Scientist: The target is methylmalonyl-CoA epimerase from Alphaproteobacteria, with this sequence: MNEELKEESLIPAIEIDHIGHAVPNLEIAINNYQRIFGMLASDIKVVEQQGIRIAYLSLGNVKIELMEPLNDKSPINKFLARNPKGGIHHYCIVTNDINSSYDRSVSNQLNVLNKPTKGHHGRNLYFIHPSETNGALIEIEEPAKKQ

The starting design is a 79-residue minibinder: SAAEQFAEFVRQEMEGLHNAVDEADAIAEASGGEEDKDRADFLELRYFFLTLALSDYMDNPGDKELEQQLLDIIEGARQ

Computed backbone of the complex, before any changes:
């Protein structure tokens, strides 16, 4: 049954890679995840070109990507203005054949934000506009390559 | 370097897109219209993606495939 659904789907979903959680204060959010759930945080990374500070919390095969604005040009400032305590900004679904999934997305007139573009660790990704997915920003990413 | 000059070009385009997001937000707030809100949301998310893509390019400066991808993103945002 699930195999039949995937064969007929536009973007066959394999797993969730990560959940992007935008927060007003990264250190407080890290502390809360560690204290409440016992999740271990990565080092904080400043991503100046993107205008964010990030940390990852791993649980099984999924990561929580905590994001805090770095400055007044940050691309998540308006999200946090609407969600001042923080909120889920996006989540990432892995699909095996990202180019075929993108082609089906376009041919079925899904509102996509970009063509598959190489991102972190060389994995191609694209985003689906939340109007297609009940208000959630969803990232589509290819699997990690064995290297 | 050529890679630094390209990155500065992208940052200028990012600044223009940031301003376009602010303008679209103001229009949507004034009108209350769903089409104006959709436009503002679209531009905000493309700004988010452009910042991500520039960050990835700076991890691989001078990569011609990434440069073309950034140009494609910028061109699409103008529509």
């Amino acid at each position: 049954m699930n195999e039949e659904l995937k064969e007929e789907s536009l973007i066959p979903a394999i797993e969730i890679d990560h959940i992007g959680h935008a927060v007003p204060n990264l250190e407080i959010a890290i502390n809360n995840y560690q204290r409440i759930f016992g999740m271990l945080a990565s080092d904080i990374k400043v991503v100046e070109q993107q205008g964010i500070r990030i940390a990852y919390l791993s649980l099984g095969n999924v990561k929580i990507e905590l994001m805090e604005p770095l400055n007044d040009k940050s691309p998540i400032n308006k999200f946090l203005a609407r969600n001042p305590k923080g909120g889920i900004h996006h989540y990432c679904i892995v699909t095996n054949d990202i180019n075929s999934s993108y082609d089906r997305s376009v041919s079925n007139q899904l509102n996509v934000l970009n063509k598959p573009t190489k991102g972190h660790h060389g994995r191609n990704l694209y985003f689906i506009h939340p109007s297609e997915t009940n208000g959630a920003l969803i990232e589509i990413e290819e699997p990690a390559k064995k290297q | 370097s050529a890679a630094e000059q390209f990155a500065e070009f992208v940052r200028q385009e990012m600044e223009g897109l940031h301003n376009a997001v602010d303008e679209a937000d103001a229009i949507a707030e004034a009108s209350g219209g769903e089409e104006d809100k959709d436009r503002a949301d679209f531009l905000e998310l493309r700004y988010f993606f452009l910042t991500l893509a520039l960050s990835d390019y700076m991890d691989n400066p001078g990569d011609k495939e990434l440069e073309q991808q950034l140009l494609d993103i910028i061109e699409g945002a103008r529509q």

How does it sit on the target?

Colleague: Every structure and binding outcome here comes from computation, not measurement. The binder's helix 2 supplies most of the interface. Its L45, F48, F49 and L52 cover a largely hydrophobic surface that includes target P75, I76, L113, L125 and F127, while its E44 pairs with target R82. Helix 1 offers D22 and D25 to target K78, and helix 3 lies along target K115, T117 and K118.

Scientist: The first trial is D to V at position 56 in helix 2, where the aspartate rests against target G119. Is there any binding benefit?

Colleague: Yes, a predicted benefit, and the mutation is carried forward. Valine touches both G119 and H120 in that target loop. Binder S55 gains a hydrogen bond to H120 and contact with target Q49, although binder E44 leaves target K78 and binder L52 leaves target F127. A small nonpolar group is probably easier to bury against this loop than a charge.

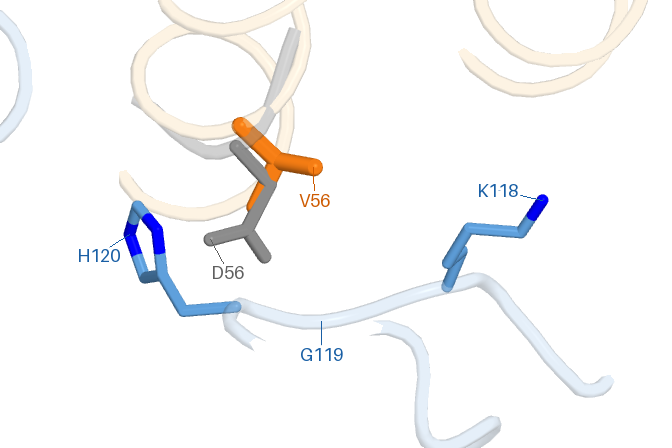
D to V at position 56 beside target K118, G119 and H120, with the old side chain gray, the new one orange and target residues blue. In every panel, a dashed line is a polar contact in that particular model; the text counts only contacts that most of the models share.

Scientist: Binder R46, in helix 2, hydrogen-bonds to the backbone of target L113. After R to V at position 46, does the binder attach better than the best design so far?

Colleague: No, it is predicted to attach about as before, so arginine stays. Valine makes no lasting contact with the target, which suggests that the arginine contributes little overall.

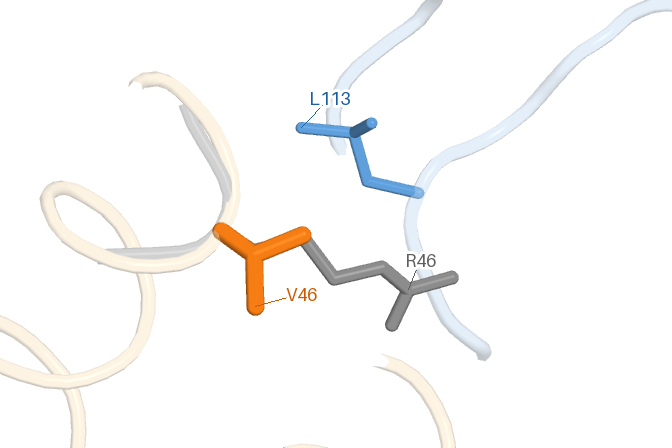
R to V at position 46, with target L113.

Scientist: In the same helix, F49 lies against target N114, T117 and F127. Is F to H at position 49 harmful or helpful?

Colleague: Neither, according to the prediction, and it is not kept. Histidine still touches F127 and hydrogen-bonds to N114 and T117. Other binder residues gain contacts nearby, while binder D72 loses its salt bridge to target K115. The new bonds may only repay the cost of burying a more polar ring.

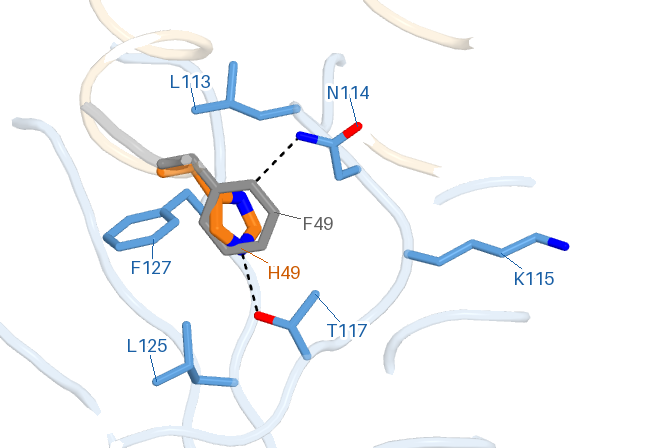
F to H at position 49, with target N114, T117 and F127.

Scientist: Next is E to S at position 44 in helix 2, where the glutamate forms a salt bridge with target R82. Does the variant still hold on as well?

Colleague: No, it is predicted to hold on less well, so glutamate stays. Serine only grazes target P75 and K78, and binder V21 and D22 both lose contact with K78. The long acidic side chain probably helps secure this edge of the binder against a positively charged target helix.

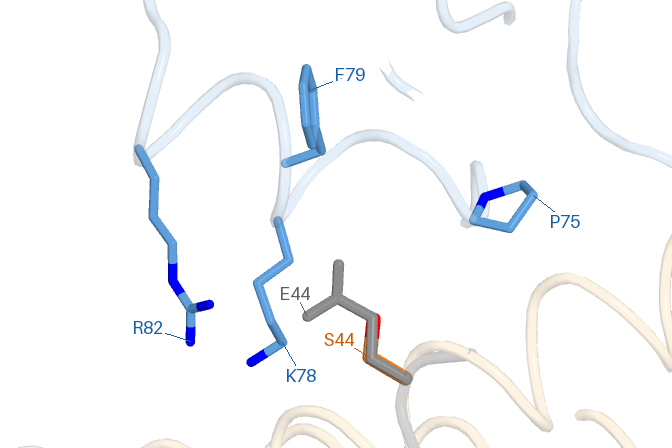
E to S at position 44, with target P75, K78 and R82.

Scientist: Binder T51, also in helix 2, sits against target Q50 and P75. Is T to Y at position 51 predicted to strengthen or weaken binding?

Colleague: To weaken it greatly, so threonine remains. Tyrosine keeps both neighbours and reaches target Q49 and G51, but the surrounding contacts rearrange. Despite some gains, binder R11 loses its hydrogen bond to Q49 and binder L52 loses Q50. The ring is likely too bulky to fit without disturbing the interface.

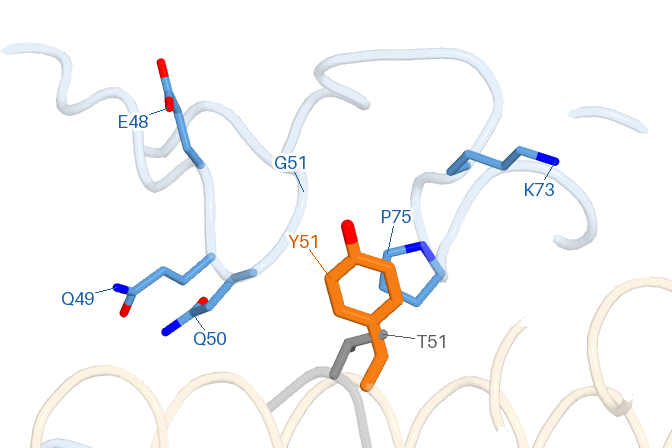
T to Y at position 51, with target Q49, Q50, G51 and P75.

Scientist: A turn away, binder F48 nestles among target P75, I76, H89 and F127. Is the variant with F to Y at position 48 predicted to bind more strongly?

Colleague: No, it appears comparable, and phenylalanine stays. Tyrosine touches the same residues. The aromatic ring seems to do the work, with the added hydroxyl tolerated but finding no hydrogen-bond partner on the target.

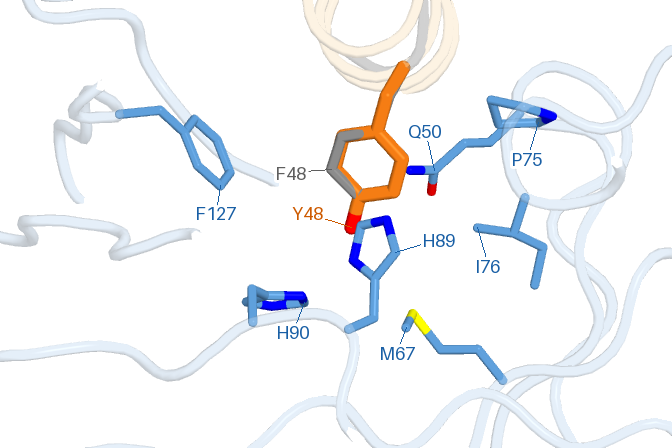
F to Y at position 48, with target P75, I76, H89 and F127.

Scientist: Back to binder F49, which touches target N114, T117 and F127. Is there any benefit from F to I at position 49?

Colleague: Yes, a predicted benefit, so I49 joins V56 in the best design so far. Isoleucine keeps N114 and F127 and trades T117 for target L113. Binder Q69 now hydrogen-bonds to T117, and binder V56 reaches target K118. A branched aliphatic side chain may fit this spot better than the flat ring of either phenylalanine or histidine.

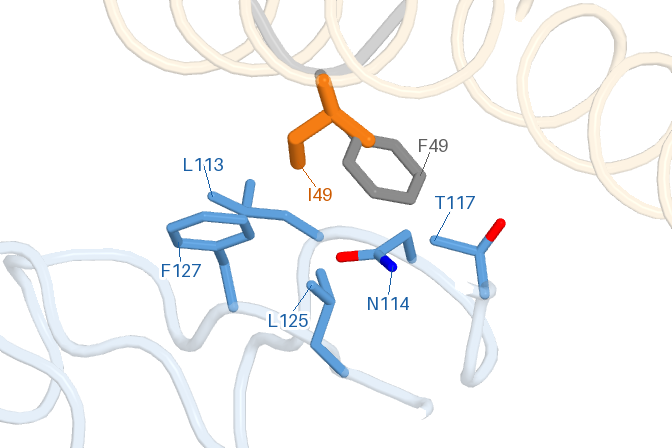
F to I at position 49, with target L113, N114, T117 and F127.

Scientist: In helix 1, D25 leans on target K78 and forms a salt bridge with it. After D to I at position 25, does the binder attach better?

Colleague: No, modelled attachment is about as before, and aspartate stays. Isoleucine touches the lysine without pairing with its charge, and binder V21 loses its contact there. Either that salt bridge matters little, or packing along the lysine's carbon chain makes up for it.

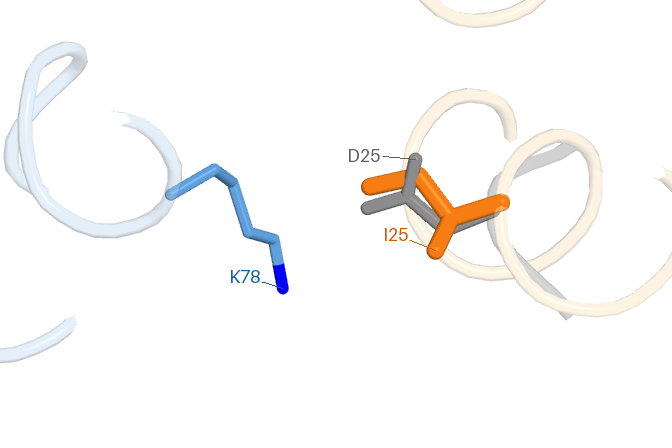
D to I at position 25, with target K78.

Scientist: Binder I73, in helix 3, contacts target T117. Is I to L at position 73 harmful or helpful?

Colleague: Neither, as computed, so it is set aside. Leucine touches target N114 instead, and binder Q69 gains a hydrogen bond to target N124. This looks like an even trade between similarly sized hydrophobic residues.

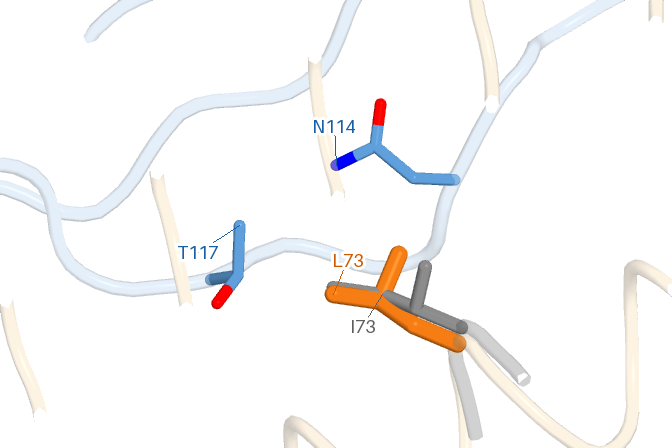
I to L at position 73, with target N114 and T117.

Scientist: In the best design so far, R11 in helix 1 only brushes target Q49. With R to M at position 11, does the binder hold on as well?

Colleague: Yes, just as well in the prediction, and arginine stays. Methionine's contact with Q49 is equally faint, so the charge here seems to matter little.

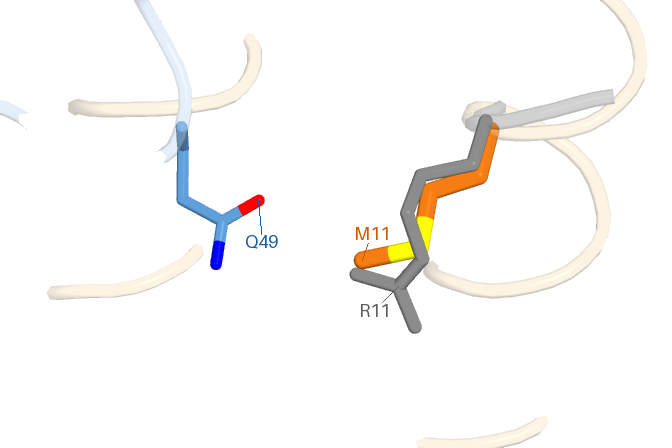
R to M at position 11, with target Q49.

Scientist: Binder L52, in helix 2, lies against target Q50 and L125. Is L to Y at position 52 expected to strengthen or weaken binding?

Colleague: Neither; predicted binding stays about the same, and leucine remains. Tyrosine adds contacts with target G119 and H120, including a hydrogen bond to the H120 backbone. Nearby gains come with losses, as binder S55 leaves target Q49 and binder V56 leaves target K118, so the changes may cancel.

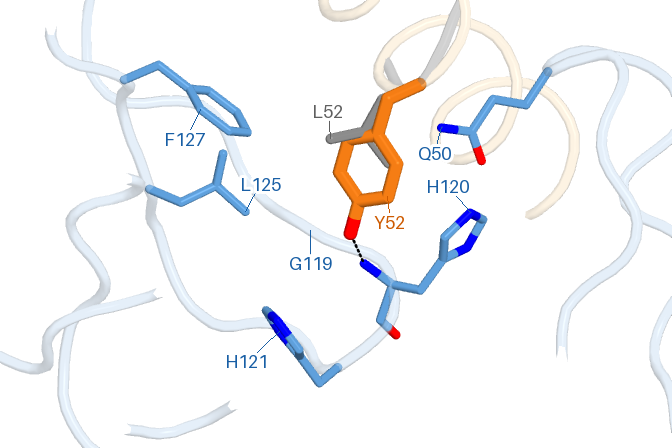
L to Y at position 52, with target Q50, G119, H120 and L125.

Scientist: Its neighbour A53 hardly reaches target T117. Is A to N at position 53 predicted to give stronger binding?

Colleague: No, it appears comparable, so alanine stays. Asparagine rests on T117 and hydrogen-bonds to it, but binder Q69 loses its own bond there, and binder V56 and L66 lose target K118. One hydrogen bond seems simply to replace another.

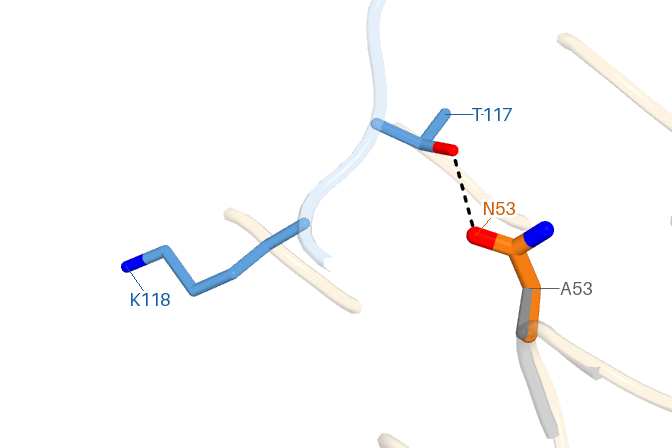
A to N at position 53, with target T117 and K118.

Scientist: Binder R46 now lies against target L113 as well as bonding to its backbone. Is there any benefit from R to M at position 46?

Colleague: Yes, a predicted benefit, and M46 is carried forward with I49 and V56. Methionine gives up the hydrogen bond but stays against L113. It plausibly offers enough nonpolar reach to cover that leucine without bringing a charge along. The shorter valine makes no steady contact and brings no gain, though that trial has F49 beside it.

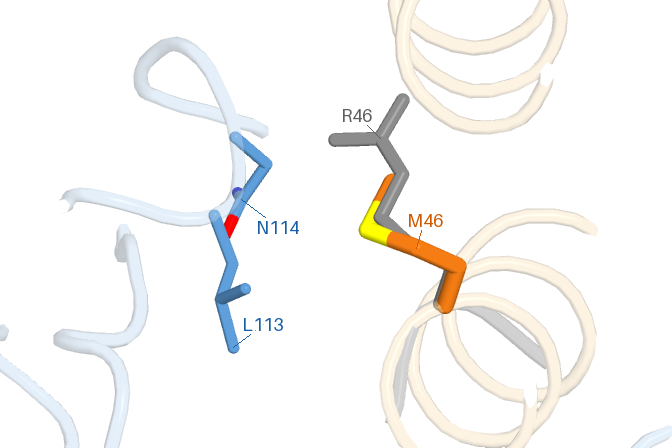
R to M at position 46, with target L113 and N114.

Scientist: In helix 3, E65 now just skims target K118. After E to D at position 65, does the binder attach better?

Colleague: No, it is expected to attach about as before, and glutamate stays. The shorter aspartate has no persistent target contact, but there is probably little to lose here.

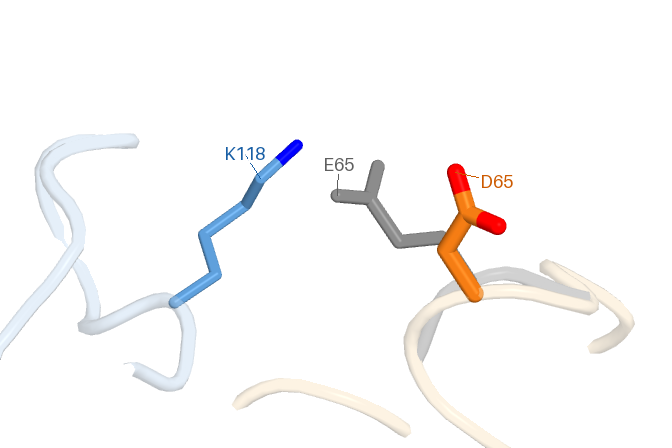
E to D at position 65, with target K118.

Scientist: Binder D25 still touches target K78 and pairs with its charge. Is D to E at position 25 harmful or helpful?

Colleague: Neither, by the prediction, so it is not adopted. Glutamate preserves both the contact and the salt bridge. With isoleucine also tolerated, this helix 1 position looks permissive.

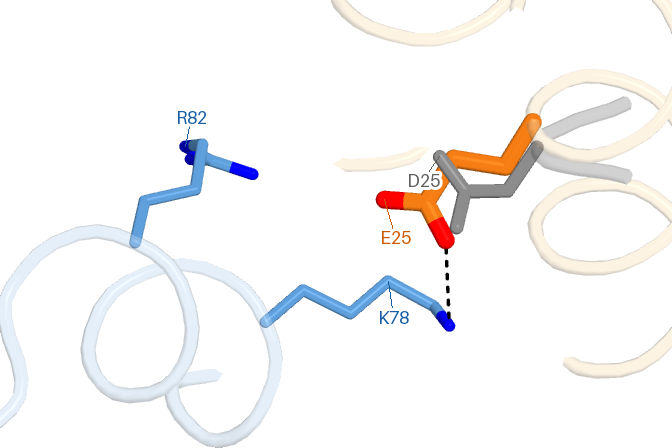
D to E at position 25, with target K78 and R82.

Scientist: In the best design so far, I73 in helix 3 makes only glancing contact with target T117. With I to Y at position 73, does the binder hold on as well?

Colleague: No, its predicted hold is weaker, so isoleucine stays. Tyrosine lies against target N114 and T117 and hydrogen-bonds to N114 and the K115 backbone. Polar contacts also appear elsewhere, but binder M46, L52 and V56 lose target L113, L125 and K118, respectively. Unlike leucine, the large ring may prop helix 2 away from the target, costing more than the new bonds return.

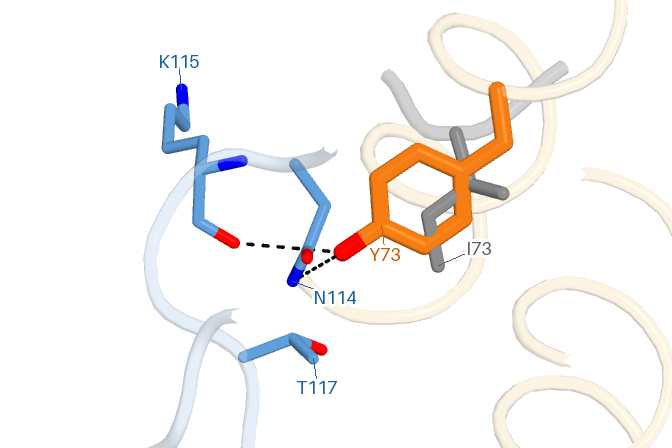
I to Y at position 73, with target N114, K115 and T117.

Scientist: Binder L66, also in helix 3, rests on target K118. Is L to V at position 66 predicted to strengthen or weaken binding?

Colleague: Neither; predicted binding is much the same, and leucine remains. Valine still touches K118, which also gains a salt bridge with binder D63. Further hydrogen bonds form to target Q49 and H120. The contacts don't explain why these additions bring no gain.

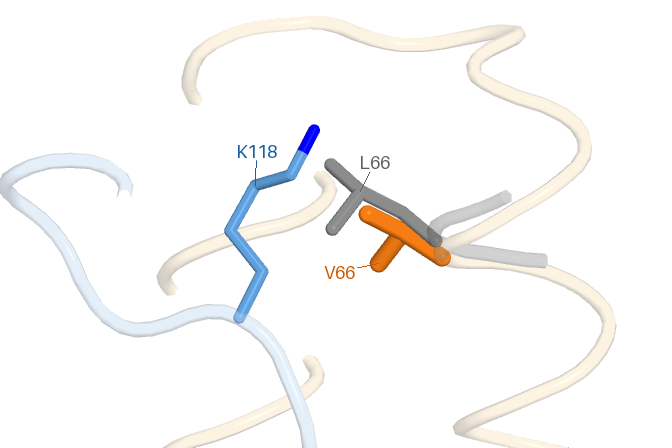
L to V at position 66, with target K118.

Scientist: Returning to helix 2, A53 still scarcely meets target T117. Is the variant with A to Y at position 53 predicted to bind more strongly?

Colleague: No, it appears comparable, and alanine stays. Tyrosine touches target T117 and L125 and hydrogen-bonds to their backbones. Among other shifts, binder L52 loses L125, and binder V56 and Q69 lose contacts with target K118. As with asparagine, the larger residue seems to gain at its neighbours' expense.

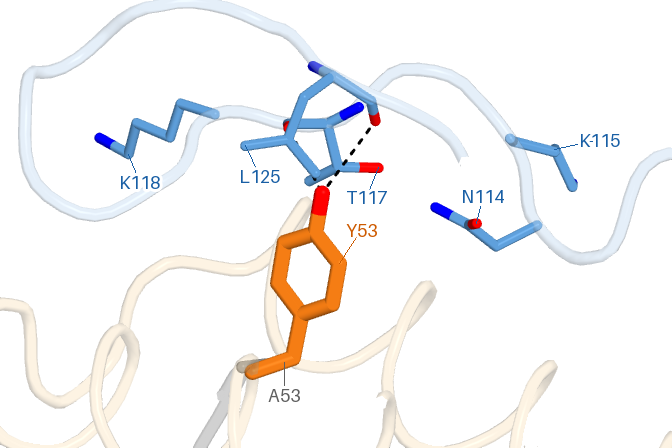
A to Y at position 53, with target T117, K118 and L125.

Scientist: Binder V21, in helix 1, sits against target K78. Is there any benefit from V to N at position 21?

Colleague: No predicted benefit and no harm, so valine stays. Asparagine keeps the contact, and binder E44 also reaches K78, while binder H18 loses target K73. A lysine has both a carbon chain and a charged tip, which may let it accept either kind of neighbour.

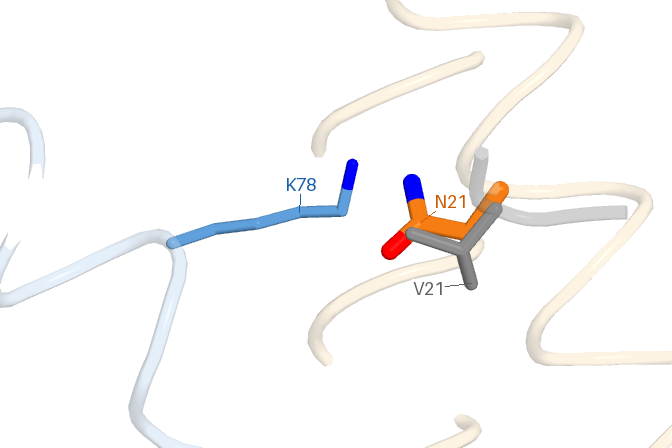
V to N at position 21, with target K78.

Scientist: Which design comes out best overall?

Colleague: The one combining D to V at position 56, F to I at position 49 and R to M at position 46, all in helix 2. It is predicted to bind far better than the start, with a confidently modelled interface. Its sequence is: SAAEQFAEFVRQEMEGLHNAVDEADAIAEASGGEEDKDRADFLELMYFILTLALSVYMDNPGDKELEQQLLDIIEGARQ

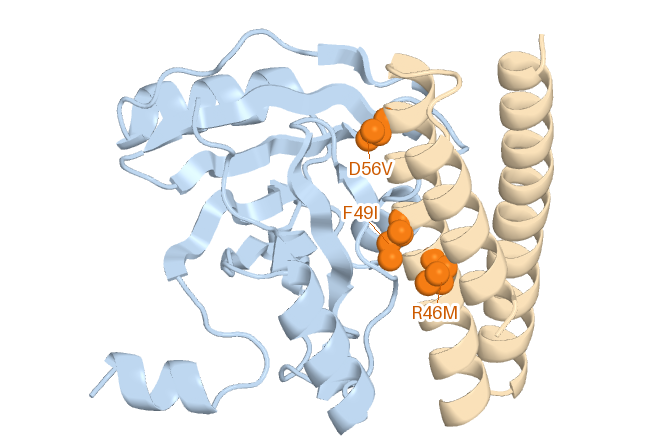
The whole final complex, with the target pale blue, the binder pale orange and the side chains that differ from the start as orange spheres.

Scientist: So what does this target want from a binder?

Colleague: The predictions favor a closely fitting, largely nonpolar face on helix 2. That means methionine at 46 to reach target L113, isoleucine at 49 between target L113 and F127, and valine at 56 against the target's K118 to H120 stretch. Either phenylalanine or tyrosine serves at 48, flanked by binder L45 and L52. At the edge, they favor keeping glutamate at 44 opposite target R82.

Binder positions 11, 21, 25, 52, 53, 65 and 66 accept the substitutions tried without a predicted gain. The predictions argue against serine at 44, tyrosine at 73, where isoleucine or leucine fits, and above all tyrosine in place of the small threonine at 51. Across these trials they favor nonpolar side chains of suitable size over extra hydrogen bonds that come at the expense of existing packing.